# Mutating an antibody Fv against ribonuclease VapC

A glutamate on one helix of VapC, a ribonuclease from Microbacteriaceae, places a negative charge beside a patch of alanines and leucines. Neighbouring glycine-rich loops offer backbone groups for hydrogen bonding. The binder is an antibody Fv, numbered sequentially along each chain. All structures and binding effects here come from computation, not experiment.

Target sequence: MIIVDTNVWSESLRPQPDQAVLAWLREQHREAHLAVTTVHELQFGVLNMPEGARKESLERAVSRMLVQLAPRVISYDYAAAIAHAELRHHARETGRAISSEDGQILAIAALNGASIATRNVRDFDGFGVPIVNPWEAS

Starting design: VH: QVQLQQSGAELVKPGASVKLSCKASGYISPASVMNWVRQRPEQGLEWIGWITTYYGNTQYNEKFKGKATLTTDTSSSTAYMQLSRLTSEDSAVYFCARQVPYVGMAYWGQGTLVTVSA VL: DIVMTQSPATLSVTPGDRVSLSCRASQSILSSLHWYQQKSHESPRLLIKYASELDSGIPSRFSGSGSGSDFTLSINSVEPEDVGVYYCQNVYSLPLTFGAGTKLELK

The two are predicted to dock like this:
Amino acid sequence: MIIVDTNVWSESLRPQPDQAVLAWLREQHREAHLAVTTVHELQFGVLNMPEGARKESLERAVSRMLVQLAPRVISYDYAAAIAHAELRHHARETGRAISSEDGQILAIAALNGASIATRNVRDFDGFGVPIVNPWEAS
Amino acid sequence: QVQLQQSGAELVKPGASVKLSCKASGYISPASVMNWVRQRPEQGLEWIGWITTYYGNTQYNEKFKGKATLTTDTSSSTAYMQLSRLTSEDSAVYFCARQVPYVGMAYWGQGTLVTVSA
Amino acid sequence: DIVMTQSPATLSVTPGDRVSLSCRASQSILSSLHWYQQKSHESPRLLIKYASELDSGIPSRFSGSGSGSDFTLSINSVEPEDVGVYYCQNVYSLPLTFGAGTKLELK
Repeated sequence: MIIVDTNVWSESLRPQPDQAVLAWLREQHREAHLAVTTVHELQFGVLNMPEGARKESLERAVSRMLVQLAPRVISYDYAAAIAHAELRHHARETGRAISSEDGQILAIAALNGASIATRNVRDFDGFGVPIVNPWEAS
Repeated sequence: QVQLQQSGAELVKPGASVKLSCKASGYISPASVMNWVRQRPEQGLEWIGWITTYYGNTQYNEKFKGKATLTTDTSSSTAYMQLSRLTSEDSAVYFCARQVPYVGMAYWGQGTLVTVSA
Repeated sequence: DIVMTQSPATLSVTPGDRVSLSCRASQSILSSLHWYQQKSHESPRLLIKYASELDSGIPSRFSGSGSGSDFTLSINSVEPEDVGVYYCQNVYSLPLTFGAGTKLELK
């Protein structure tokens, strides 16, 4: 199981996506999952776009993606809340900043023994979860 | 304080299977994982794989896929590793090690010696 | 797989010496490296997490440094109880991998 961060899924929605990232996503299609946090981020990101044809096109693309990915969404449940609290406490004790969104993704990944696929390796490094950068996976 | 107690030494013949156990006592975070590590005679440490405490999800070193099968029994706080189709190359000490979230393998069992002899 | 290369293979020392053990990763692992000590007939013991953070209860004569692909474990003043094998471990990506170890022994 690999929890794929929002920026990796977003790459597939770009007009000219990085072909290595797309190839990586195709290769990992059986293992690729997403935290419910990423569903929130993708949907909110589209809603914040200026009105116009580009927003409408992306709304349709994100909607189709989320329908197809629905069986691969991992919820933030009771155990994730406990793990997240422990993670957040550790971050405070070590002087590390972590966003609420990244903390949720880390907790979900830790509970599932998953790696995180992300471009932002520094945001996730040092929290006990293995990392893959699809831009550098070749 | 977490303590890990492993099952006793095994002497088995080639082709057999063995199931090793690792029982945890004390508090265990739901985000922690139980690792299994092999140490062959006079050699270093090899990571076999891990199993999560809460969901029982596994990750394996590709080298050990088909050889090792990891399971857990949450009600008894016990993790298991089954080693299949044993050969003399599988003779080693096998450790369990609990990985605490945000740290390495902080808690180790005492090791189980497996000897595969014709 | 990320290959961890430790040097020297064996280090012979006198109590009181300052020593340094090297670990190199085959690619950058940022600071995602742990150090373990294994004494004869014992289980490994976590010493240092994330390259430089001492684990609880580890004597302050131990320290770790480095990032990227080059890492060092230092013992400021070696004591007789420090005899054993020291392993570095990649925890950046799966599979988790250990170095072959550096054996620390007394002269």

Each candidate is built from and compared with the reference, the best design so far.

## Heavy-chain P30Y and light-chain L30K

Heavy-chain P30Y with light-chain L30K leaves predicted binding essentially unchanged. In CDR-H1, the proline touches target I82, and the tyrosine extends to Y78 and A79 as well. In CDR-L1, lysine rests against target V121 and D125 as leucine does. The wider contact brings no clear benefit, so the reference stays.

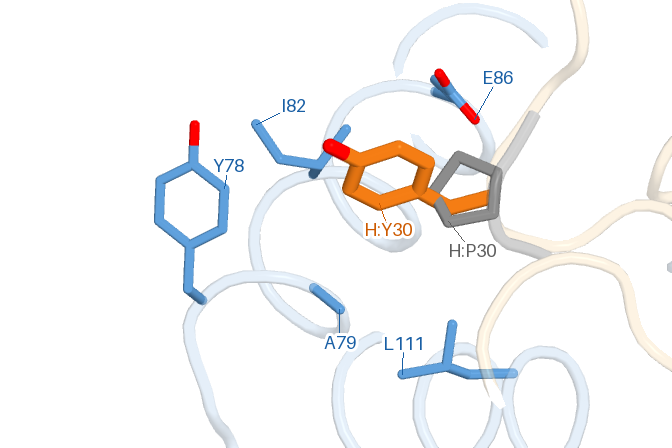
Heavy-chain P30Y near target Y78, A79 and I82, with the old side chain gray, the new one orange and target residues blue. Each close-up shows one of several predicted models, with close polar atoms joined by dashes; the description keeps to bonds found in a majority of the models.

## Heavy-chain Y27N and light-chain Y92E

With heavy-chain Y27N and light-chain Y92E, computed binding goes down. The asparagine loses the tyrosine's hydrogen bond to target E86. In CDR-L3, glutamate keeps the backbone hydrogen bond to target I131 but gives up the ring's packing there and brings negative charge near D125. Either mutation could be responsible.

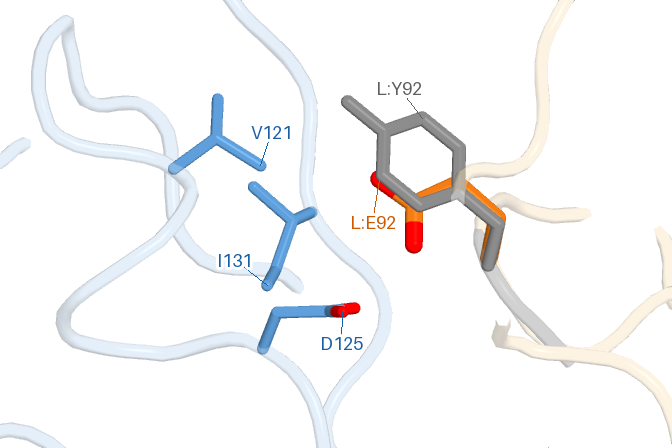
Light-chain Y92E with target V121, D125 and I131.

## Heavy-chain Y54V and light-chain Y92R

Together, heavy-chain Y54V and light-chain Y92R are predicted to destabilize the complex. In CDR-H2, the shorter valine still meets target L111 but no longer reaches A79. Arginine preserves the contacts with target I131 and adds a hydrogen bond to its backbone, which apparently cannot make up for replacing the two aromatic rings.

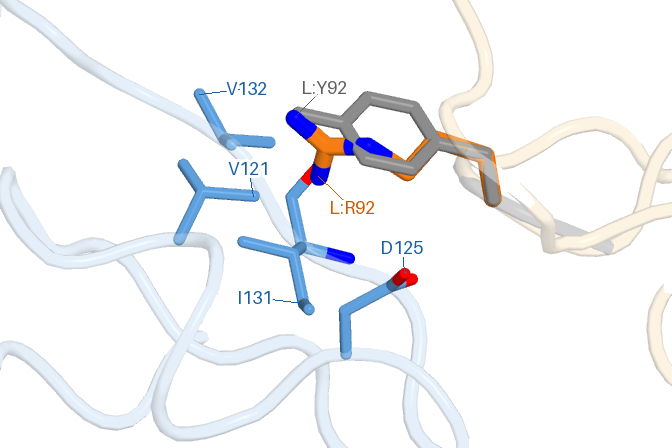
Light-chain Y92R with target V121, D125, I131 and V132.

## Heavy-chain A31I

Heavy-chain A31I improves predicted binding. Alanine in this CDR-H1 position reaches only target A110, whereas isoleucine also nestles against A83, E86, L87 and L111. Filling this largely nonpolar hollow probably explains the gain.

Nearby, heavy-chain Y102 gains a hydrogen bond to target E86 while heavy-chain Y27 loses its own, and heavy-chain Q59 picks up the backbone of target M1. This candidate becomes the reference.

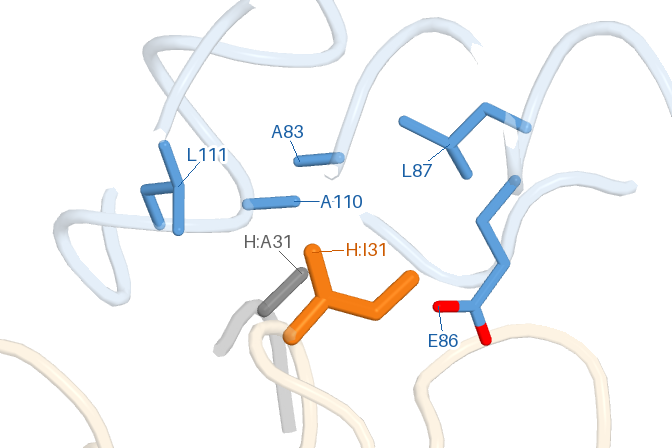
Heavy-chain A31I among target A83, E86, L87, A110 and L111.

## Heavy-chain Y55M

The predicted effect of heavy-chain Y55M is about neutral. This CDR-H2 tyrosine hydrogen-bonds to target D77 and lies against L111 and N112. Methionine retains only L111, and neighbouring heavy-chain Y54 also loses its packing. The contacts do not explain why these losses cost so little. The reference keeps its tyrosine.

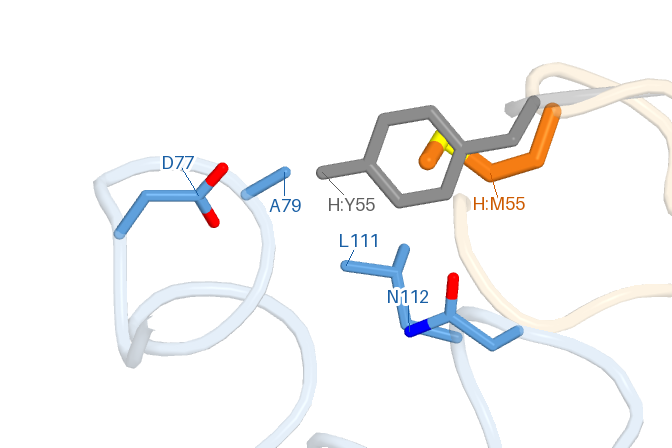
Heavy-chain Y55M with target D77, A79, L111 and N112.

## Heavy-chain Y27I and light-chain Y92D

Combining heavy-chain Y27I with light-chain Y92D sends computed binding sharply down. Y27 now only grazes target E86, and isoleucine finds no lasting contact. The aspartate keeps the backbone bond to target I131 but loses the packing and sits near D125. An acid replacing this ring looks unfavourable again, although neither candidate isolates it.

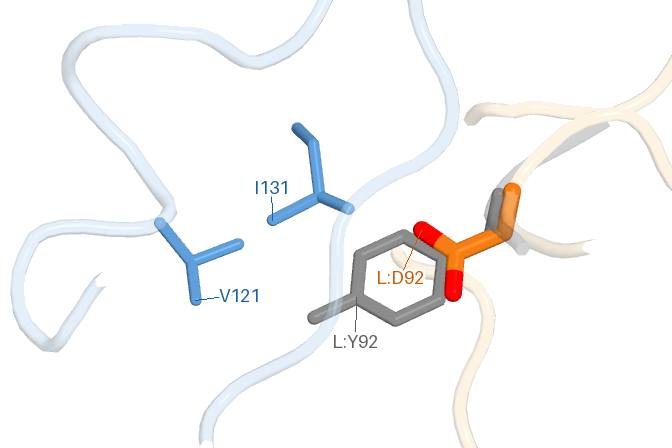
Light-chain Y92D with target V121 and I131.

## Heavy-chain I31A and light-chain V91L

Predicted binding is reduced by heavy-chain I31A with light-chain V91L. The restored alanine touches only target A110, and the hydrogen bond to E86 shifts from heavy-chain Y102 back to Y27. The leucine merely brushes target P130, where valine has no contact. Given the earlier A31I result, emptying the hollow is the likely cause.

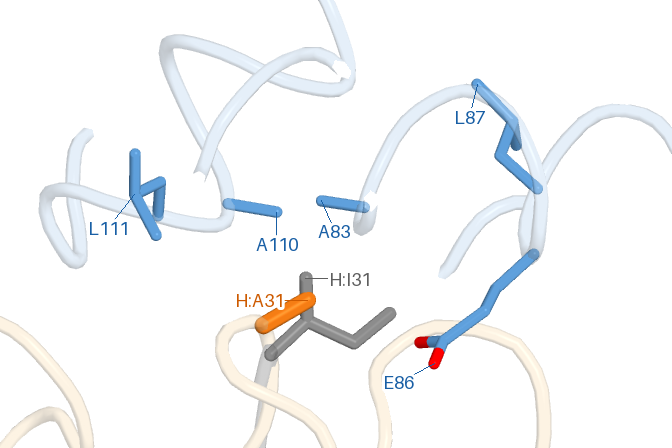
Heavy-chain I31A among target A83, E86, L87, A110 and L111.

## Heavy-chain Q59H and light-chain L94I

The pair of heavy-chain Q59H and light-chain L94I has a strongly negative predicted effect. The CDR-H2 glutamine hydrogen-bonds to the backbone of target M1 and G113, and the shorter, stiffer histidine reaches neither. In CDR-L3, isoleucine meets target P130 as leucine does. The lost hydrogen bonds are the visible suspect, but the altered branching may also matter.

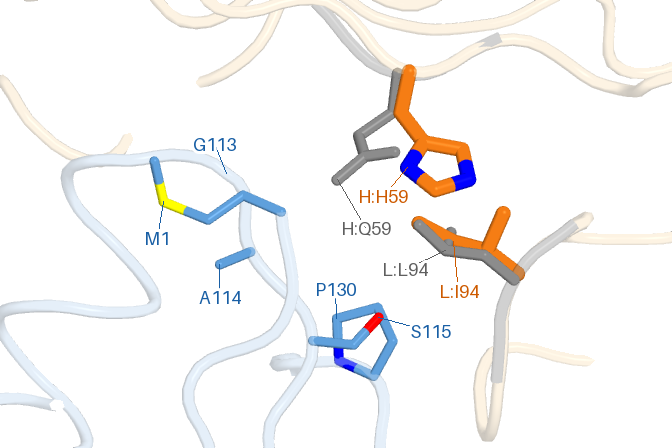
Light-chain L94I and heavy-chain Q59H with target M1, G113, A114, S115 and P130.

## Heavy-chain N57K

Heavy-chain N57K makes little difference to computed binding. The CDR-H2 asparagine hydrogen-bonds to both the backbone and side chain of target N112, while lysine simply lies alongside it. Those bonds may be worth little more than the bonds to water they replace. The reference stands.

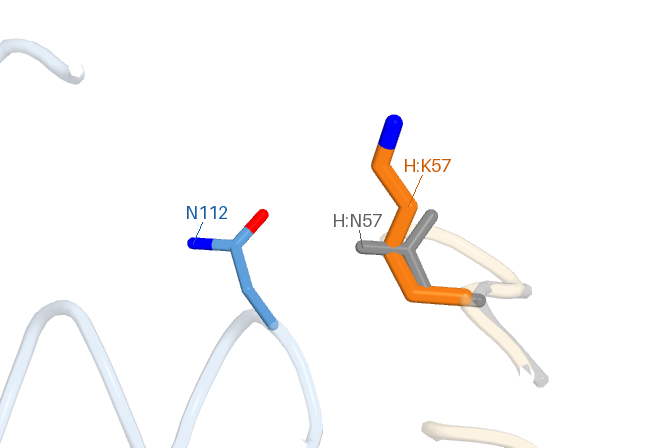
Heavy-chain N57K beside target N112.

## Heavy-chain Y102Q and light-chain L94I

Heavy-chain Y102Q alongside light-chain L94I is predicted to destabilize the complex severely. The CDR-H3 tyrosine fits among target E86, L87, H90 and F127, hydrogen-bonding to E86 and, backbone to backbone, to F127. Glutamine loses these bonds and touches only H90 and F127. Isoleucine again keeps target P130, yet it appears in another steep decline and may share the blame.

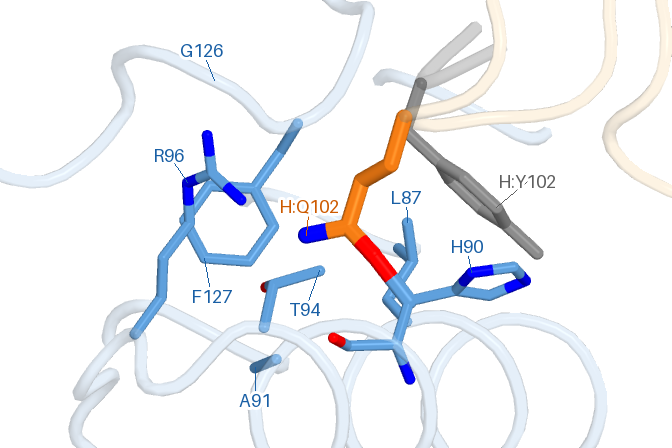
Heavy-chain Y102Q with target L87, H90, A91, T94, G126 and F127.

## Heavy-chain Y102R

With heavy-chain Y102R alone, predicted binding is reduced. Arginine retains target H90 and F127, reaches A91, and hydrogen-bonds to T94 and the G126 backbone. However, it leaves L87 and forms no salt bridge with E86. Heavy-chain W50 and Q59 also lose hydrogen bonds to the target backbone. The inference is that a flat ring with a hydroxyl suits this cleft better than a flexible polar chain.

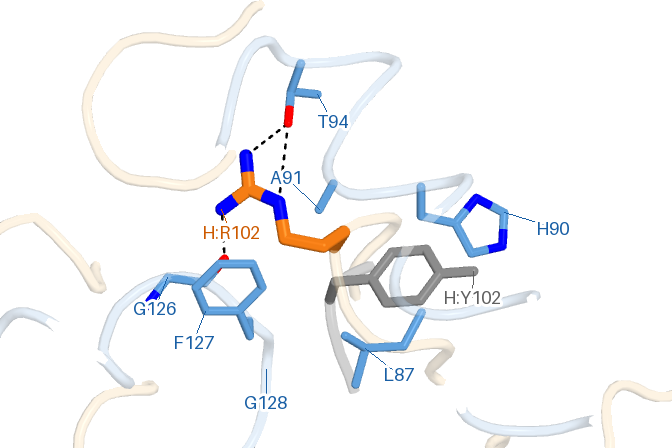
Heavy-chain Y102R with target L87, H90, A91, T94, G126 and F127.

## Heavy-chain Y27F and W50T

Computed binding goes down steeply with heavy-chain Y27F and W50T. Phenylalanine loses only a marginal contact with target E86. Tryptophan, at the start of CDR-H2, covers target G113 and P130 and hydrogen-bonds to the G113 backbone, while threonine is too small to reach either. Losing the indole probably dominates, though the mutations are not separated.

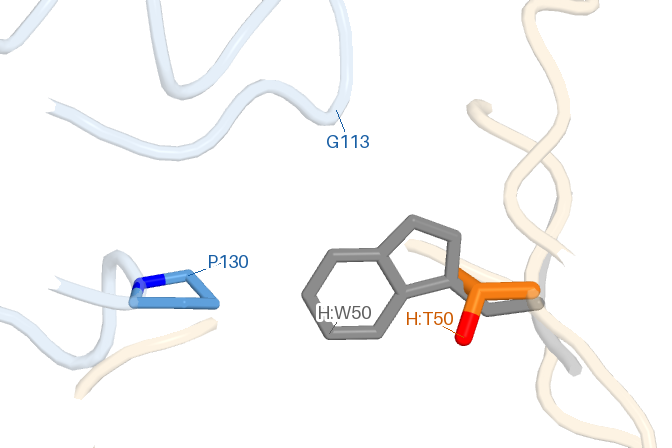
Heavy-chain W50T with target G113 and P130.

## Heavy-chain P101T and light-chain S32E

Heavy-chain P101T plus light-chain S32E is predicted to stabilize the complex. In CDR-H3, threonine keeps proline's contact with target G128 and, having hydrogen-bond donors that proline lacks, binds the F127 backbone. In CDR-L1, serine hardly reaches target D125, whereas glutamate lies against it and hydrogen-bonds to the G126 backbone.

The new bonds to this loop may outweigh repulsion between the acids, but neither mutation can be credited alone. Both enter the reference.

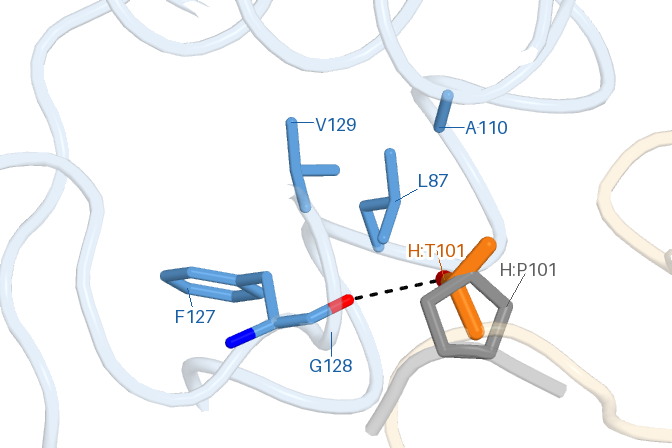
Heavy-chain P101T with target L87, A110, F127, G128 and V129.

## Heavy-chain I28T and T52A

For heavy-chain I28T with T52A, the predicted effect is positive. Position 28 in CDR-H1 stays clear of the target, and position 52 in CDR-H2 touches target N112 both before and after. Heavy-chain T101 newly meets target A110, hinting at a closer fit, but the contacts give no firm explanation. Both mutations are carried forward.

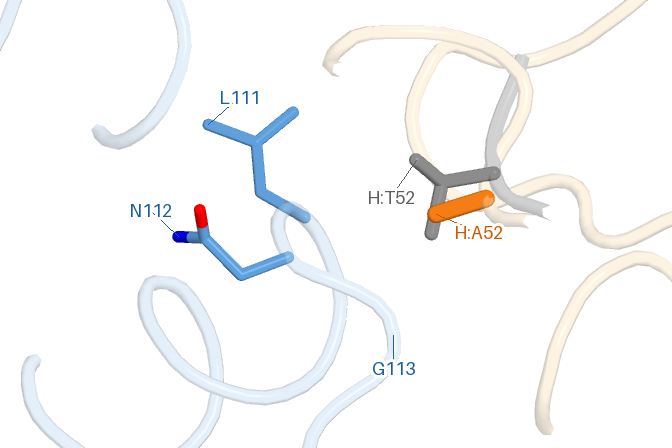
Heavy-chain T52A with target L111, N112 and G113.

## Heavy-chain I31V and light-chain Y50A

Under heavy-chain I31V and light-chain Y50A, computed binding goes down. Valine keeps target A83 and A110 but falls short of E86 and L87. In CDR-L2, alanine loses the tyrosine's contact with target G126 and its hydrogen bond to the G128 backbone. Both truncations plausibly contribute, and the reference is retained.

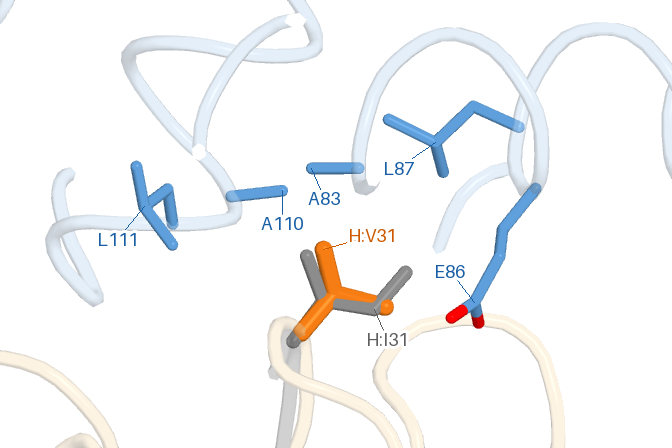
Heavy-chain I31V among target A83, E86, L87, A110 and L111.

## The final design

The best design carries heavy-chain I28T, A31I, T52A and P101T, plus light-chain S32E. Its interface is confidently modelled, and predicted binding is greatly improved over the start.

Final design: VH: QVQLQQSGAELVKPGASVKLSCKASGYTSPISVMNWVRQRPEQGLEWIGWIATYYGNTQYNEKFKGKATLTTDTSSSTAYMQLSRLTSEDSAVYFCARQVTYVGMAYWGQGTLVTVSA VL: DIVMTQSPATLSVTPGDRVSLSCRASQSILSELHWYQQKSHESPRLLIKYASELDSGIPSRFSGSGSGSDFTLSINSVEPEDVGVYYCQNVYSLPLTFGAGTKLELK

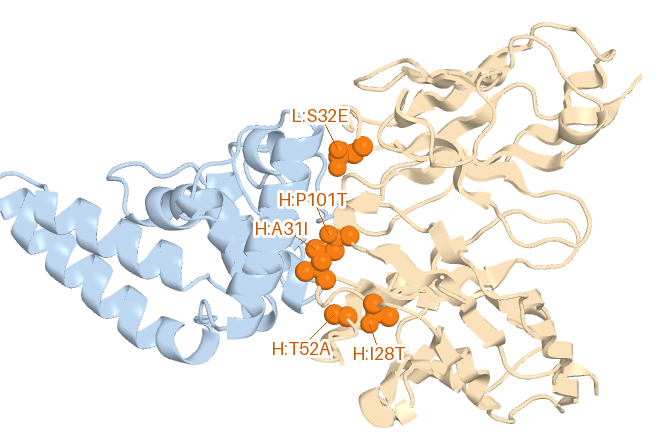
The final complex, with the target pale blue, the binder pale orange and side chains that differ from the start as orange spheres.

## What this target wants

The clearest predicted preferences are isoleucine at heavy-chain 31, filling the hollow by target A83, L87 and A110, and tyrosine at heavy-chain 102, between E86, H90 and F127.

On evidence from paired mutations, the predictions also favour hydrogen bonds to the target's loop backbone. These come from heavy-chain W50 and Q59 at target G113, and from heavy-chain T101 and light-chain E32 and Y50 along target G126 to G128. They likewise favour tyrosine at light-chain 92, against target I131, and a small residue at heavy-chain 52. Heavy-chain 55 and 57 tolerate the substitutions tried despite losing hydrogen bonds.

The predictions argue against shrinking heavy-chain 31, replacing the rings at heavy-chain 50 and 102, or putting an acid at light-chain 92, and they leave light-chain L94I suspect. Negative charge near target D125 appears acceptable at light-chain 32, where the side chain also gains a hydrogen bond.